Engineer: The binder covers a patch of helices, strands and loops, rich in charged side chains, on a BrnT family toxin from Sphingomonas.

The target sequence is: MEIEFDPAKRLLTLTDRRLDFLDAPRLFESRSLTVVDDRIDYGEERFVSYGFIDAIAIALVWTDREGVMRIISMRKMHIEEIQYVGLD

The starting minibinder, 89 residues long, is: MEELEKEFLKNPELAEVSEKLAEILIESLKKGLSPEEFYKKAQALLKEHPGVSKNKAIIAGRYAKKKAVEEVGLERKAEMMIDFFIDLQ

Computed backbone of the complex, before any changes:
């Protein structure tokens, strides 16, 4: 799986959340759910993928750019999201 | 926090936006606004400050969450609002 991202945003996420964009492909090694992110009109199609990395429930926001997964955001799932995807 | 202080000294506009975003977040939490309602207010603020890049807006969001939690608590709700905001940067 080929990924790309903003290096500054990767560093901010790693520093603030202790999550590394480089680990994003691992989310798809186990059961995961992907939905279209339609919270606003981005001018491009965005997705949220829910899954696990090292038993941590992760939400990953990304977009497809010519077959490359561009990572927009990576965070822990909120409790409402865990309930939505049926992980608890 | 040392890096945040250095960024604010180097960029007074970022300091101003960070304080204003904190005020918006605090008020949004007190009123029980949705993350979408908060985001619209936050984007209106950022539109007035085109010199603040998306990555600087993330820094402002981190500051705003810290200040809001210190002021009113509601840590889970504050985190949800700021996570929504950051997701959209």

How do they meet?

Analyst: All structures and outcomes here are computed rather than measured. Binder helix 4 lies against target D6, K9, L12 and D16, while helix 5 reaches target R17, R39, Y42, R75 and H78. Each round modifies the best design so far, the reference, and is compared with it.

Engineer: What does Y39E do? That helix 3 tyrosine rests against target I40.

Analyst: The variant is predicted to bind much more tightly and becomes the reference. The glutamate has no steady partner, but binder F84 gains target R75 and E81, and binder D87 packs against target R39. Removing the ring may let helix 5 settle better.

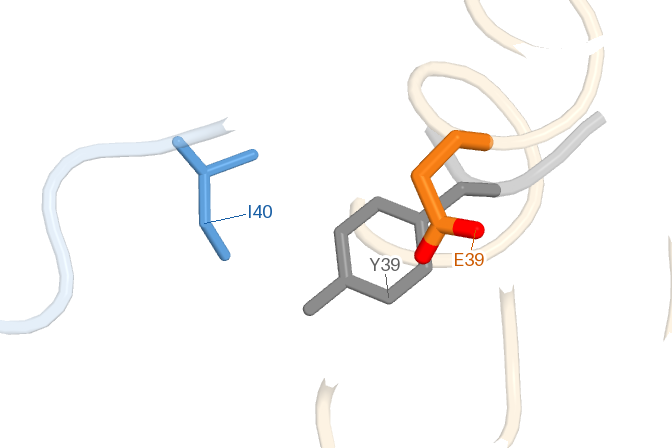
Y39E beside target I40, with the old side chain gray, the new one orange and target residues blue. In every panel, a dashed line is a polar contact in that particular model; the text follows the consensus of the predictions, so the two can differ.

Engineer: And R62H, replacing helix 4's salt bridge to target D16?

Analyst: Predicted binding is weaker. Histidine still touches D16 and hydrogen-bonds to it, but this acid probably prefers a positive partner.

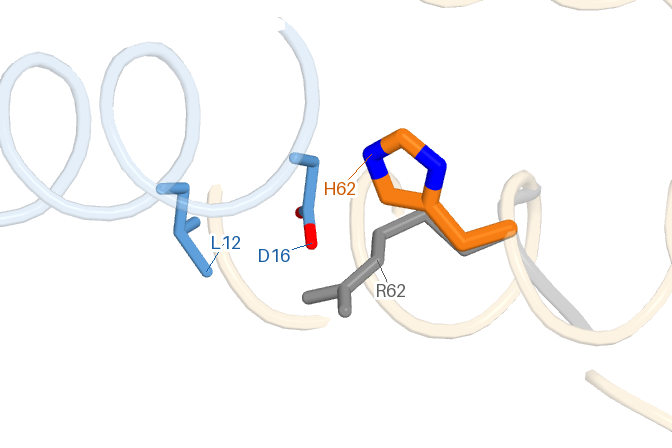
R62H with target L12 and D16.

Engineer: M80F+Q89F? In helix 5, M80 touches target H78, and the terminal Q89 hydrogen-bonds through its backbone to target K9.

Analyst: This design is predicted to bind more weakly. F80 spreads over target H78, E80 and E81, but F89 only grazes the target, and binder N55 loses its bond to target D6. Lost hydrogen bonds may outweigh the added packing.

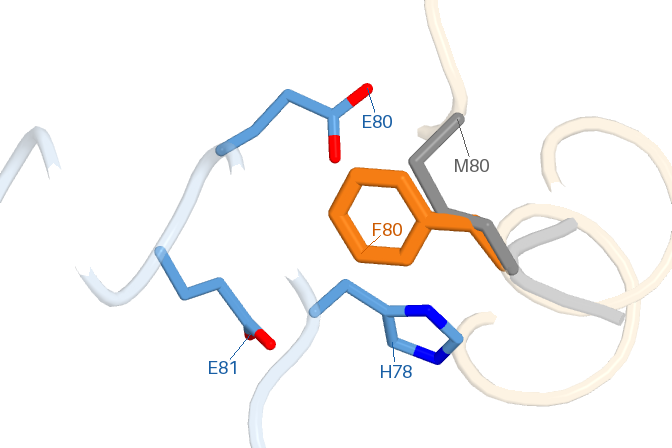
M80F with target H78, E80 and E81.

Engineer: N55D+R62K changes helix 4's hydrogen bond to target D6 and its bridge to D16. What follows?

Analyst: Weaker binding is expected. Lysine keeps the bridge, but D55 has no steady contact, and binder I58 loses target L12. An acid near target D6 is plausibly repelled, though neither mutation is isolated.

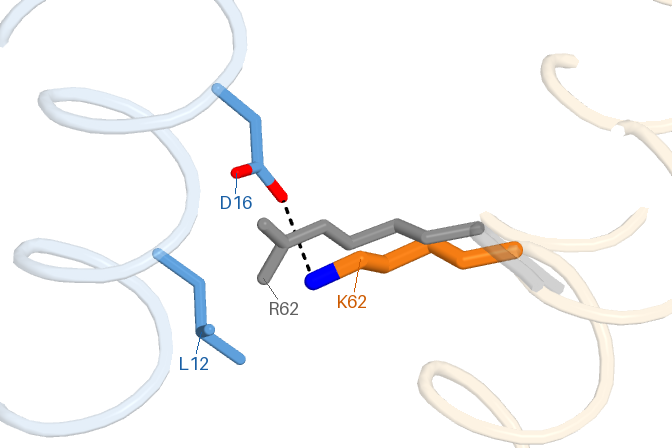
R62K with target L12 and D16.

Engineer: What about R76K+F84W+L88Q in helix 5? R76 bridges to target E80, F84 lies against target R75, H78 and E81, and L88 against target R39, I40 and Y42.

Analyst: The trio is predicted to bind more weakly. K76 loses the bridge and W84 shifts to target R39. Those changes probably cost more than Q88 earns by hydrogen-bonding to target Y42.

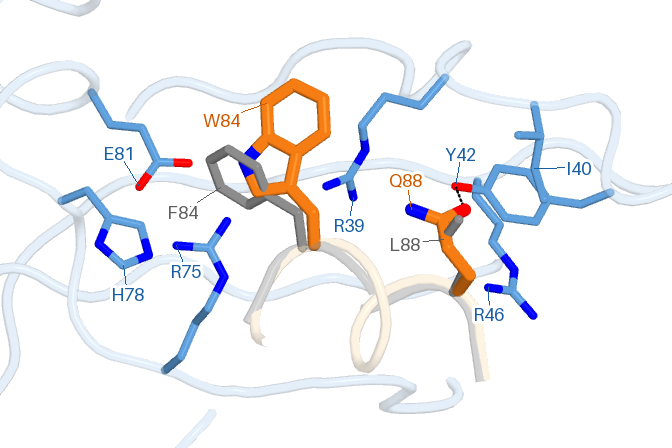
L88Q and F84W with target R39, I40, Y42, R75, H78 and E81.

Engineer: And I58Y+I59F+L88W? I58 contacts target K9 and L12, I59 grazes L12, and L88 sits on the target loop around I40.

Analyst: Binding is modelled as weaker, despite new contacts: Y58 hydrogen-bonds to target D16, F59 presses on target L12 and W88 reaches target R46. The binder's terminal bond to target K9 disappears, so the larger rings may displace their neighbours.

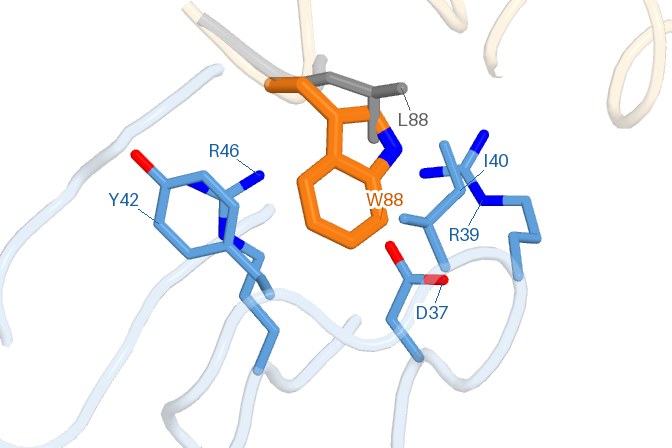
L88W with target R39, I40, Y42 and R46.

Engineer: M80N+L88N alters the side chains on target H78 and that same loop. How does it fare?

Analyst: It is predicted to bind much more weakly, and no reliable bound arrangement emerges. Short polar side chains probably cannot replace the hydrophobic packing.

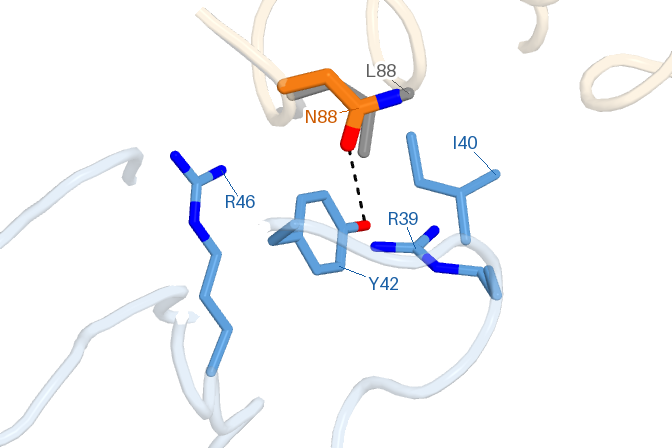
L88N with target R39, I40, Y42 and R46.

Engineer: N55S+E79M+F84H? N55 bonds to target D6, E79 skims target H78, and F84 covers target R75, H78 and E81.

Analyst: The prediction is weaker binding. S55 and H84 make only glancing contacts, and M79 has no steady one. The lost hydrogen bond and reduced ring packing could both contribute.

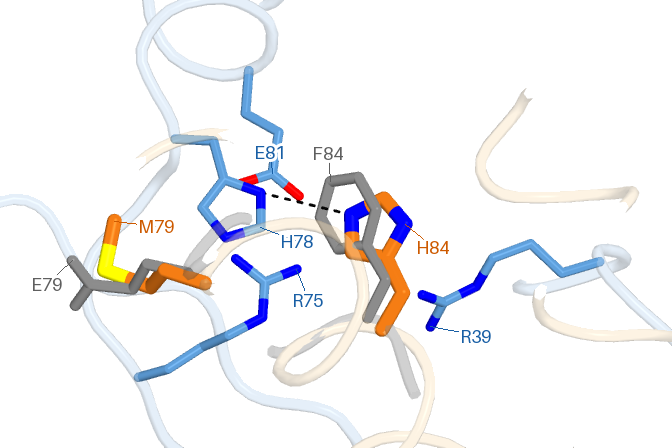
F84H and E79M with target R39, R75, H78 and E81.

Engineer: What of L14N+E23K, in helix 2, where neither residue steadily touches the target?

Analyst: This pair is predicted to bind more tightly and joins the reference. Neither new residue engages the target, although binder I59 now meets target L12 and binder M80 meets target E80. Any effect seems indirect, and the contacts don't reveal its cause.

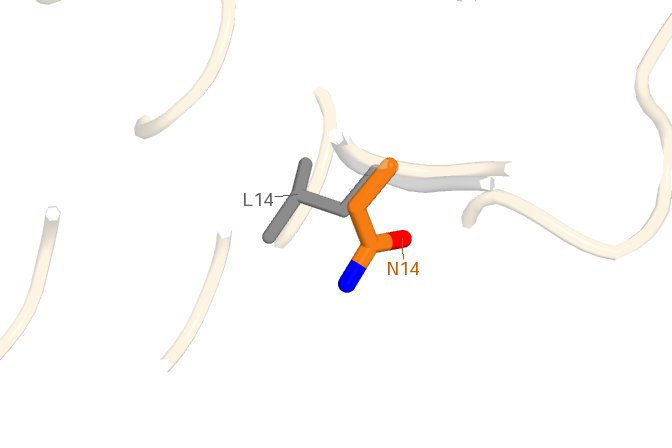
L14N, with no target residue close enough to draw.

Engineer: And L4R+R62H+F85Y? In helix 1, L4 grazes target L12. R62 contacts target L12 and bridges to D16, near target R17, while F85 has no steady partner.

Analyst: Tighter binding is predicted, so all three carry forward. R4 now bridges to target D16, H62 hydrogen-bonds to it, and Y85 remains unengaged. R62H alone lost ground, so R4 may supply the missing charge while histidine eases repulsion from target R17. The individual contributions aren't separated.

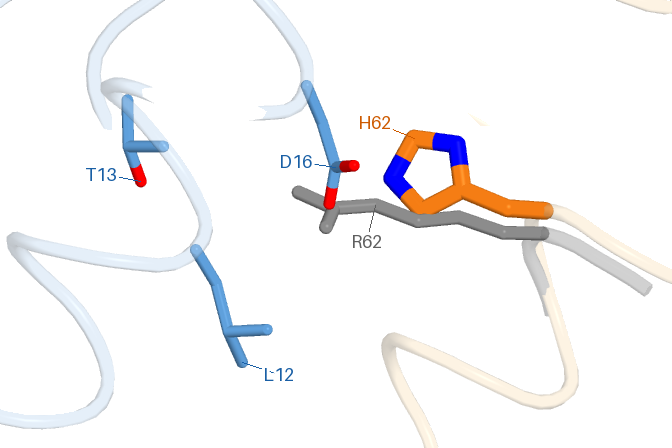
R62H with target L12, T13 and D16.

Engineer: F84N+Q89E changes the ring on target R75, H78 and E81, and the terminus bonded to target K9. What happens?

Analyst: Predicted binding is far weaker, with no dependable placement of the binder. Losing the ring or adding terminal charge could be responsible.

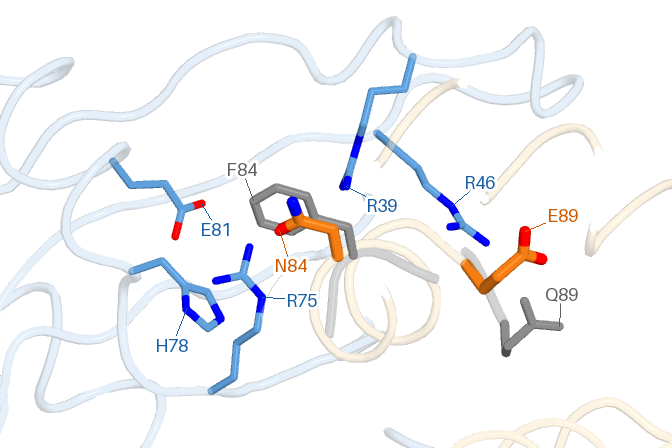
F84N+Q89E laid onto the reference pose, with target R39, R46, R75, H78 and E81.

Engineer: I86Q+D87N? I86 skims target R17 and S73. D87 bridges to target R39 and R75, touches V61, hydrogen-bonds to S73 and, through its backbone, to R46.

Analyst: This variant is predicted to bind much more weakly and cannot be placed with confidence. Neutralizing an acid between two arginines is a likely cause, though I86Q may contribute.

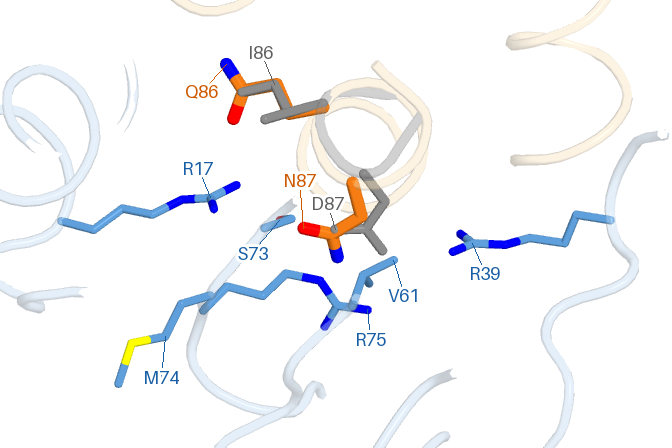
I86Q+D87N laid onto the reference pose, with target R17, R39, S73 and R75.

Engineer: How about R4L+H62R+R76K? R4 and H62 share target D16, and R76 pairs with target E80.

Analyst: It is expected to bind more weakly. R62 restores its bridge to target D16, but L4 only brushes target L12 and K76 has no steady partner. Both rounds with R76K lose that bridge, suggesting arginine's reach matters, though neither isolates it.

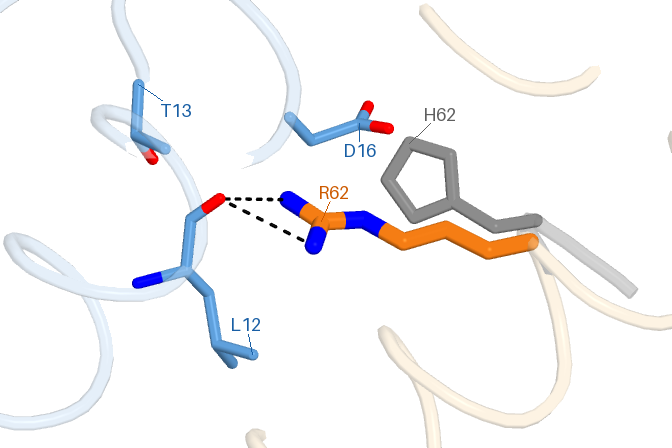
H62R with target L12, T13 and D16.

Engineer: And D87Q alone, between target R39 and R75?

Analyst: Computed binding is much weaker. Glutamine keeps the contacts with target V61 and R46 and hydrogen-bonds to R75, but both salt bridges vanish. A new bridge from binder E39 to target R39 doesn't compensate, which points to a need for charge at binder position 87.

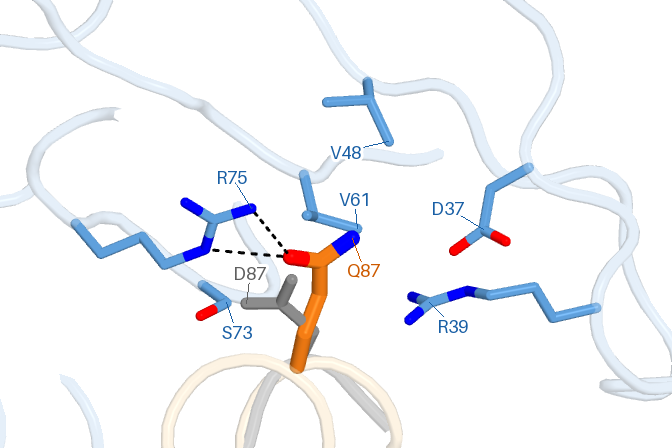
D87Q with target R39, V61, S73 and R75.

Engineer: F84E+D87F swaps the ring on target H78 and the acid between those arginines. What is the result?

Analyst: The swap is predicted to bind much more weakly. E84 bridges to both arginines and F87 packs broadly around target V61, but binder D83 loses its packing against target R75 and H78. The site apparently cares where the acid and ring sit.

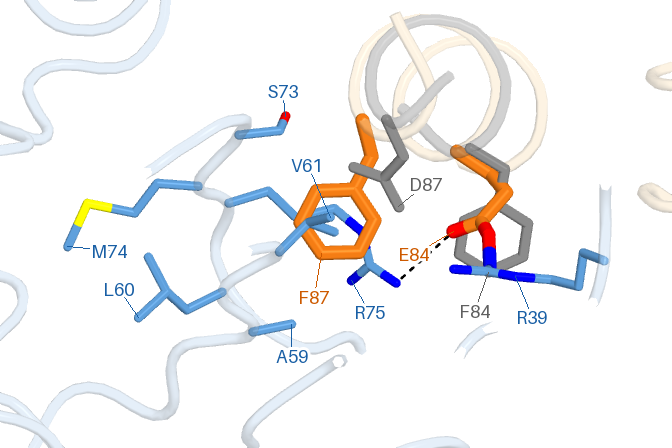
F84E+D87F with target R39, V61, S73 and R75.

Engineer: E79Y, where the binder skims target H78?

Analyst: Predicted binding is essentially unchanged, and the reference stays. Tyrosine also just brushes H78, suggesting a peripheral position.

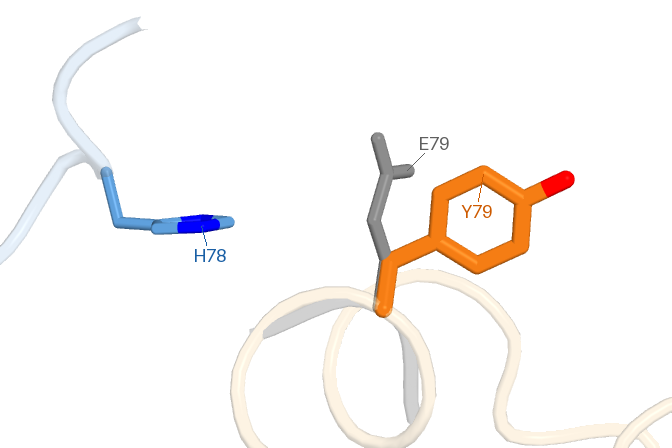
E79Y with target H78.

Engineer: And Q89D, at the backbone bond to target K9?

Analyst: It is predicted to bind far more weakly, with no trustworthy pose. A backbone contact doesn't explain that, but together with the round containing Q89E, it suggests an acidic side chain is unwelcome here.

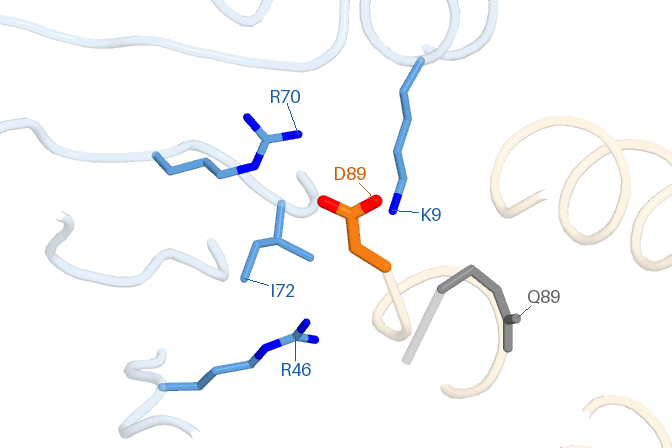
Q89D with target K9, R46, R70 and I72.

Engineer: Which design comes out best overall?

Analyst: The one carrying L4R+L14N+E23K+Y39E+R62H+F85Y. It is predicted to bind much more tightly than the start, with a confidently modelled interface.

Its sequence is: MEEREKEFLKNPENAEVSEKLAKILIESLKKGLSPEEFEKKAQALLKEHPGVSKNKAIIAGHYAKKKAVEEVGLERKAEMMIDFYIDLQ

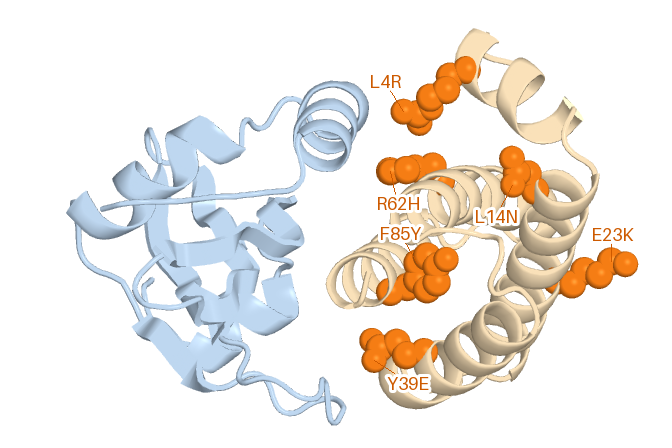
The whole final complex, target pale blue and binder pale orange, with side chains that differ from the start as orange spheres.

Engineer: What does this target want from a binder?

Analyst: The predictions favor acids on helix 5 facing the target's arginines: D87 between target R39 and R75, and D83, never varied, at target R17. Around them they favor hydrophobic M80, F84 and L88, with R76 reaching target E80, although that evidence comes from combined mutations.

On helix 4, they favor N55 hydrogen-bonding to target D6 and isoleucines against target L12. Target D16 appears to want a positive partner, best supplied here by binder R4 alongside H62. At binder position 39, glutamate is strongly preferred to tyrosine.

They disfavor a neutral residue at binder position 87, an acid at 89, and polar replacements for the hydrophobic contacts. Designs with bulkier rings at the interface often gain contacts without gaining predicted affinity.